# Mutating a helical minibinder against lumazine synthase

The surface this binder covers is a largely acidic patch of loops and neighboring helix on 6,7-dimethyl-8-ribityllumazine synthase from Bacteroidota. The 75-residue minibinder meets it with two helices. All structures and binding outcomes here are computational estimates, not measurements.

Target sequence: MSTTNLSNYDPTTIPDATGKRVALVVSEWNDQVTNSMAQGAIDTLKEYGVREEDLLVEYVPGSFELIYGCNRMLQTEELDAILAIGCIVQGETPHFDYLSQAVAVNLGKLNADTIDVPIIFGVLTTNTMEQATDRSGGKHGNKGIEAAVTALKLIGRFGK

Starting binder: DEEYERDAYHLKRAIRKLARVIAMYKAAKDSGSDSDENESLKRILIKSIERVLRIVAIYAEKLGPDFVIEVIKSV

At the start, binder helix 1 directs Arg13 and Lys17 toward the target carboxylates of Glu78, Asp80 and Asp116. On helix 2, Leu45 rests against target Ile115, while Arg51 and Arg54 reach target Gln75. Each step is compared with its parent, the best design so far.

## Step 1: V52A

In simulations, the V52A variant binds about as favorably as the parent, which is retained. Binder Val52 only grazes target Asp116, and alanine makes no lasting contact, so the valine probably contributes little. Binder Lys17 and Arg51 lose their salt bridges to Asp116, perhaps offset by new contacts, including Lys17 with target Asp80.

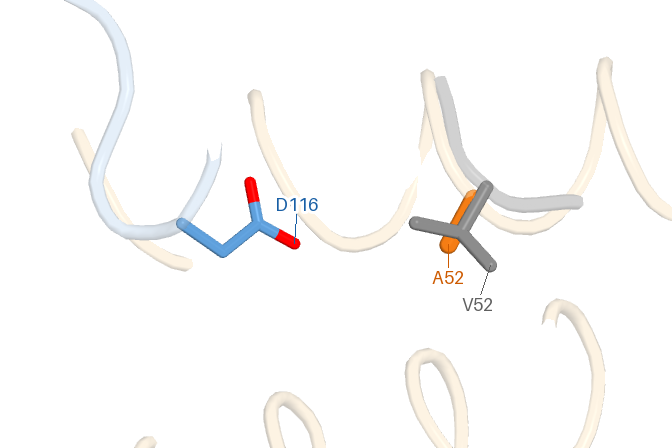
V52A near target Asp116, with the old side chain gray, the new one orange and the target blue. Each close-up shows one of several predicted models, with close polar atoms joined by dashes; the discussion ignores those that don't recur across predictions.

## Step 2: K17V and R51Q

The K17V/R51Q variant will presumably bind far more weakly than the parent and is discarded. Binder Lys17 pairs with target Glu78 and Asp116, and binder Arg51 with Asp116. Neither replacement is charged, but the variant cannot be placed reliably, leaving the cause uncertain.

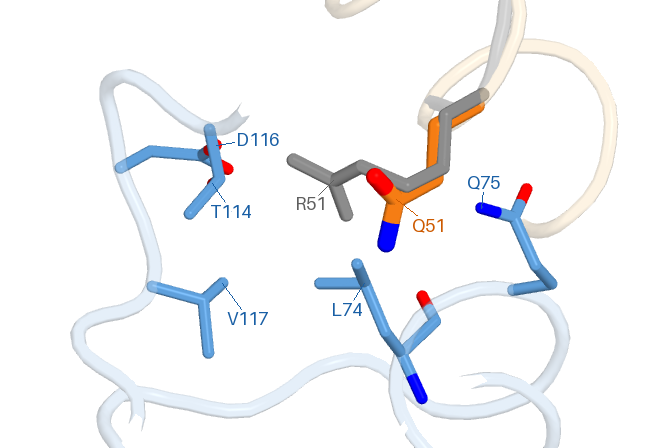
R51Q overlaid on the parent's pose, near target Leu74, Gln75 and Asp116.

## Step 3: R13M

The prediction for R13M is essentially unaffected binding, so the parent stays. Methionine gives up the salt bridges to target Glu78 and Asp80 but still lies against Glu78, suggesting that packing can stand in for charge here.

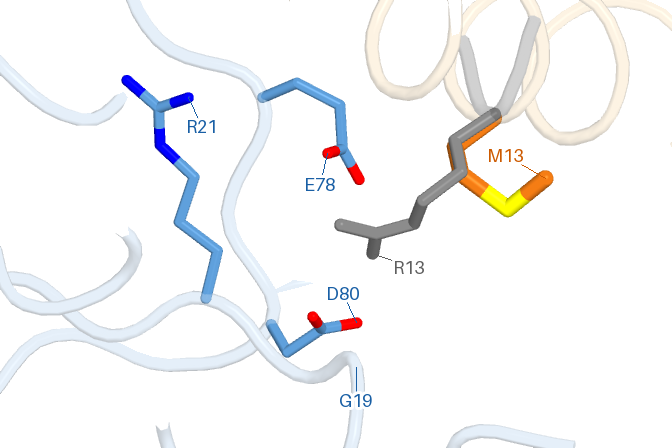
R13M beside target Glu78 and Asp80.

## Step 4: V21F

For the V21F variant, the modeled interface binds better, and the mutation is kept. Val21 on binder helix 1 has no stable partner, whereas phenylalanine reaches target Ile115 and Asp116. The larger ring probably buries nonpolar surface that valine leaves open.

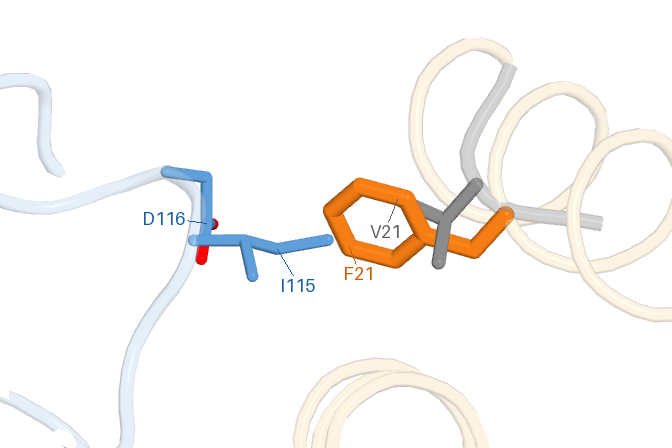
V21F beside target Ile115 and Asp116.

## Step 5: K17Q and R51Q

After K17Q and R51Q, predicted binding deteriorates sharply, and both are dropped. Glutamine can donate hydrogen bonds but cannot reproduce the salt bridges to target Glu78 and Asp116. No dependable binding arrangement emerges, and the two effects cannot be separated.

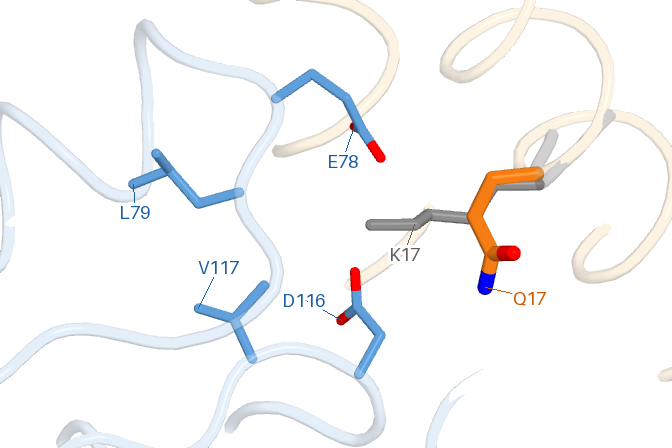
K17Q overlaid on the parent's pose, near target Glu78 and Asp116.

## Step 6: Y9Q and A14Y

Introduce Y9Q and A14Y and the expected result is a large decline in binding, so the parent stands. Binder Gln9 lacks the tyrosine's hydrogen bond to the backbone of target Gly19. Binder Tyr14 touches target Glu78 as alanine did, but binder Lys17 loses its bridge to that glutamate, possibly through crowding. Either mutation could be responsible.

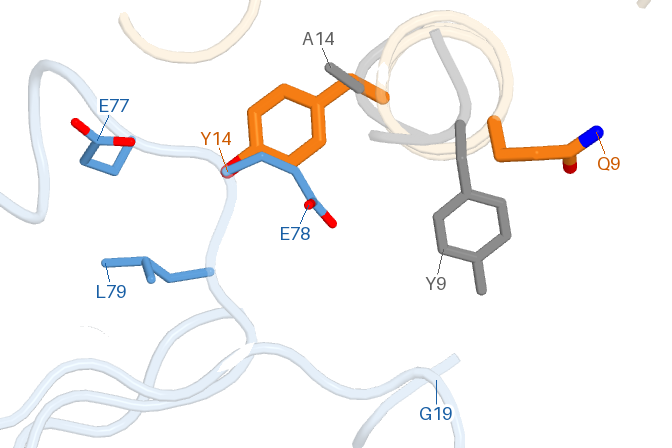
A14Y and Y9Q with target Gly19 and Glu78.

## Step 7: S48V and R51I

In simulations, the S48V/R51I variant binds far less favorably than the parent and is set aside. Binder Ser48 only brushes target Ile115, while binder Arg51 contacts target Leu74, Gln75 and Asp116. Both replacements are nonpolar and beta-branched, but without a trustworthy model of the complex, contacts cannot explain the loss.

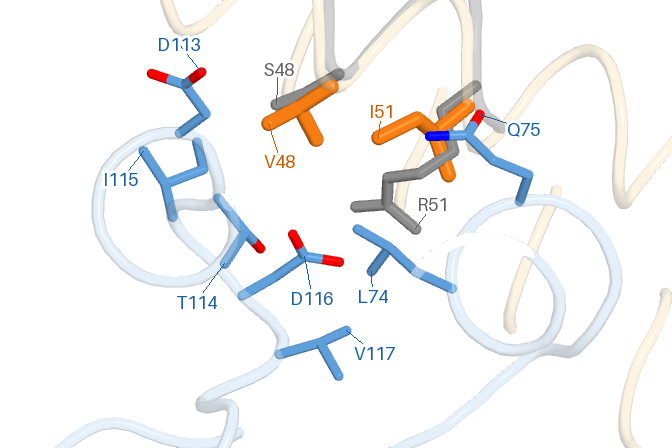
R51I and S48V overlaid on the parent's pose, near target Gln75, Ile115 and Asp116.

## Step 8: V52K

The V52K variant is expected to bind more strongly than the parent and replaces it. Valine has no persistent contact here, but lysine forms salt bridges with target Glu78 and Asp116. Its length and charge appear to supply what valine and alanine lack, even though binder Arg13 gives up its own bridge to Glu78.

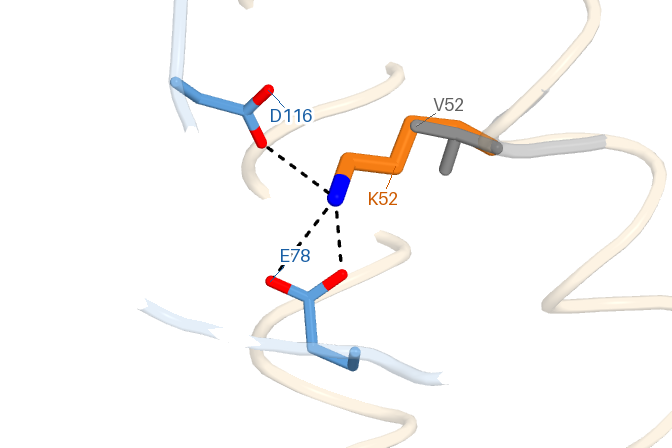
V52K with target Glu78 and Asp116.

## Step 9: I55R

The prediction for I55R is much poorer binding, so isoleucine stays. Binder Ile55 lies across target Thr76, Glu77 and Glu78. Arginine gains a hydrogen bond to the Thr76 backbone but leaves Glu78, and binder His10 loses its bond to target Asp54. Fit seems to matter more than charge at this position.

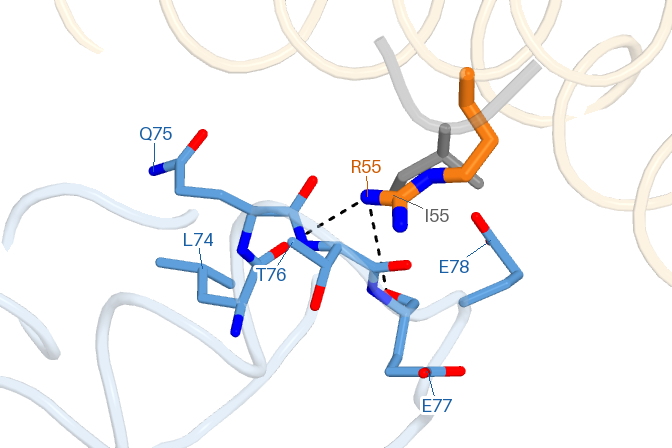
I55R beside target Thr76, Glu77 and Glu78.

## Step 10: H10W and S48N

For the H10W/S48N variant, the computed interface binds better, and both mutations are carried forward. Binder Trp10 gives up histidine's hydrogen bond to target Asp54 but covers target Lys20 as well as Arg21 and Glu78. Where serine hardly reached, binder Asn48 hydrogen-bonds to the backbone of target Asp113 and Ile115. Broader packing, backbone anchoring or both may account for the gain.

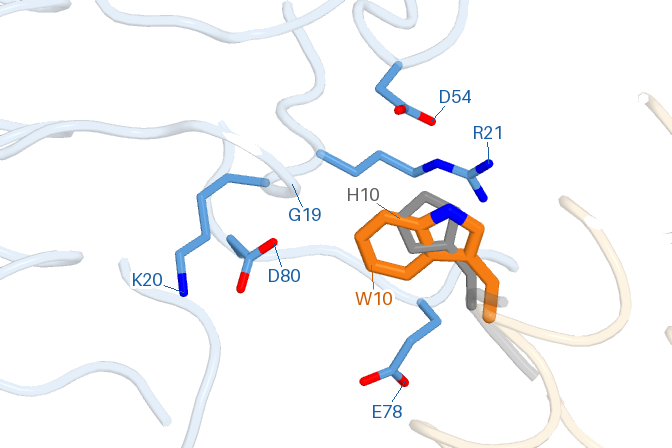
H10W with target Lys20, Arg21, Asp54 and Glu78.

## Step 11: A14L and R51Y

After A14L and R51Y, predicted binding deteriorates, and neither is kept. Binder Leu14 loses alanine's contact with target Glu78. Binder Tyr51 leaves the arginine's partners for target Val57 and the backbone of target Leu55, which suggests that the whole binder has shifted.

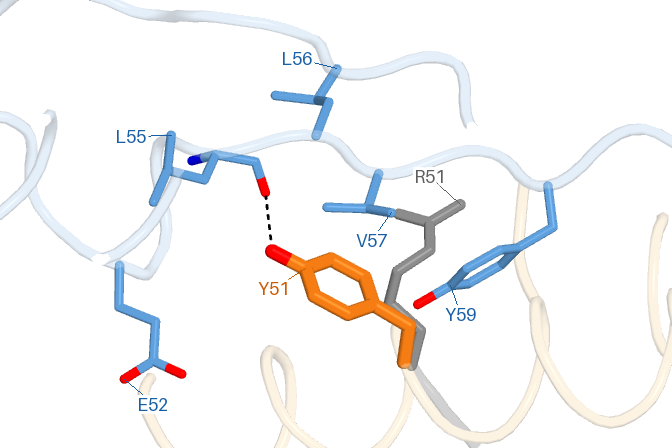
R51Y near target Leu55 and Val57, with the parent overlaid on the new pose.

## Step 12: R13E and R51V

Introduce R13E and R51V and the models give a decline in binding, leaving the parent in place. Binder Glu13 loses the bridges to target Glu78 and Asp80 and, unlike methionine, may repel them. Binder Val51 keeps contact with target Gln75 but not Leu74 or Asp116. Each mutation's share is unknown.

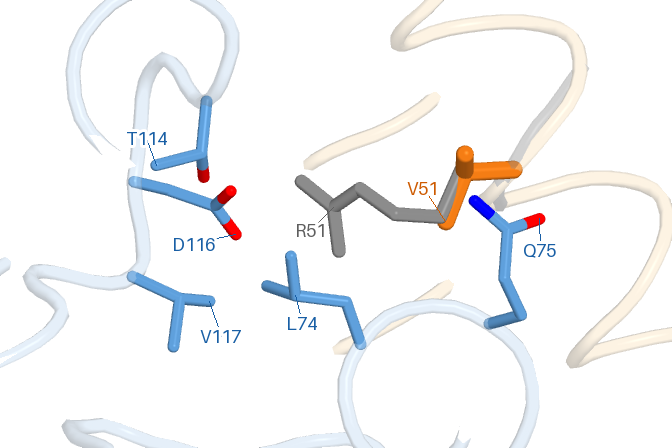
R51V near target Leu74, Gln75 and Asp116.

## Step 13: A14K and K17P

In simulations, the A14K/K17P variant binds far less favorably than the parent and is rejected. Its placement is uncertain, so only general chemistry offers reasons. Proline removes the charge that paired with target Glu78 and Asp116 and may distort helix 1, while lysine may not fit where binder Ala14 meets Glu78.

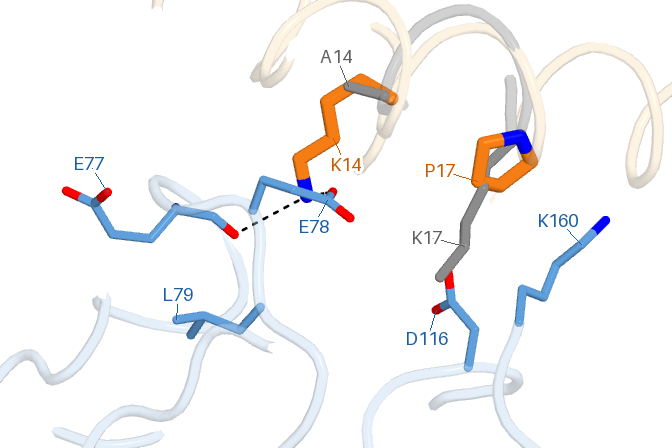
K17P and A14K with target Glu78 and Asp116.

## Step 14: W10T and R54V

The W10T/R54V variant will presumably bind much more weakly than the parent, which remains. Binder Thr10 still touches target Glu78 but no longer covers Lys20 and Arg21. Binder Val54 cannot make arginine's hydrogen bond to target Gln75. Shortening side chains on both helices plausibly leaves too little contact.

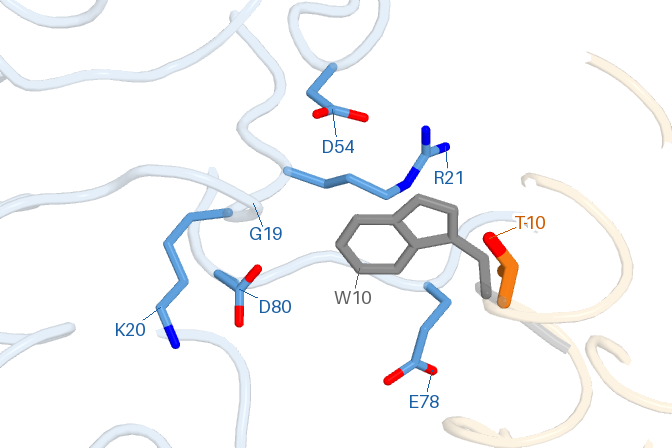
W10T with target Lys20, Arg21 and Glu78.

## Step 15: R51N and I58V

The prediction for R51N with I58V is improved binding, making this variant the parent. Binder Asn51 loses the bridge to target Asp116 and only skims Leu74 and Gln75, while binder Val58 preserves the contact with target Thr76. A new hydrogen bond joins the backbones of binder Ile55 and target Gln75. The smaller side chains may let helix 2 settle closer, though neither can be credited alone.

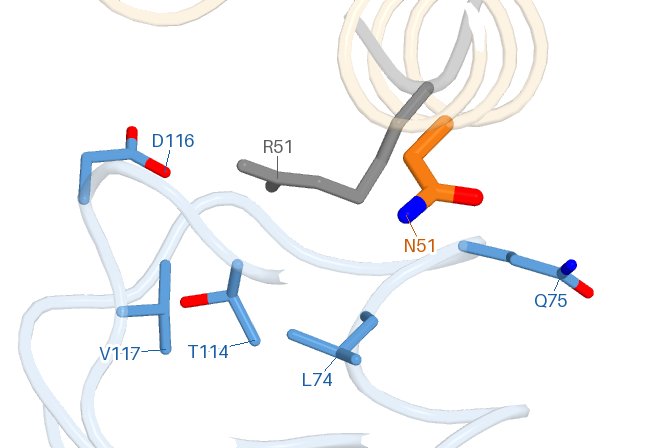
R51N near target Leu74, Gln75 and Asp116.

## Step 16: A14S and R54G

For the A14S/R54G variant, the modeled interface binds about the same, and the parent is retained. Binder Ser14 trades packing against target Glu78 for a hydrogen bond, while binder Gly54 loses the bond to target Gln75. Gains elsewhere, including a salt bridge from binder Arg6 to target Asp54, may help balance the loss.

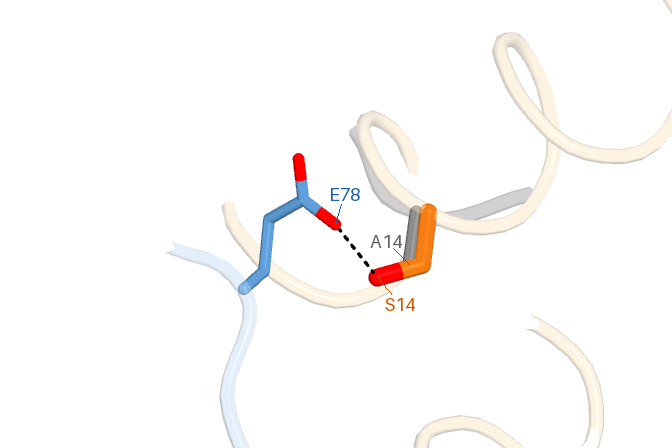
A14S beside target Glu78.

## The resulting design

The best design comes from step 15 and carries H10W, V21F, S48N, R51N, V52K and I58V. It is predicted to bind far better than the starting binder, through a confidently modeled interface.

Final binder: DEEYERDAYWLKRAIRKLARFIAMYKAAKDSGSDSDENESLKRILIKNIENKLRIVAVYAEKLGPDFVIEVIKSV

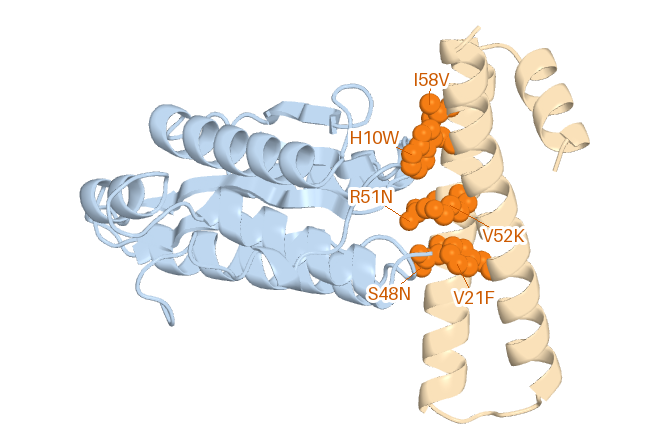
The final complex, with the target pale blue, the binder pale orange and the mutated side chains as orange spheres.

## What this target wants

The predictions favor positive side chains that reach target Glu78 and Asp116. Binder Lys52 is the clearest case. Lys17 is worth keeping, although it was only replaced alongside other mutations, whereas position 13 tolerates neutral methionine.

Around this acidic center, the models favor aromatic packing: binder Phe21 against target Ile115, and binder Trp10 across target Lys20 and Arg21. Trp10 shares its evidence with binder Asn48, whose amide holds the target loop's backbone. Along target Gln75 to Glu77, they favor binder Ile55 flanked by the compact pair Asn51 and Val58. Arginine at binder position 51 is therefore dispensable, despite the losses in other variants that replaced it.

The predictions argue against arginine at binder position 55. Less directly, because the mutations were paired, they also discourage large residues at 14, an acid at 13, proline at 17, and shortening positions 10 and 54 together.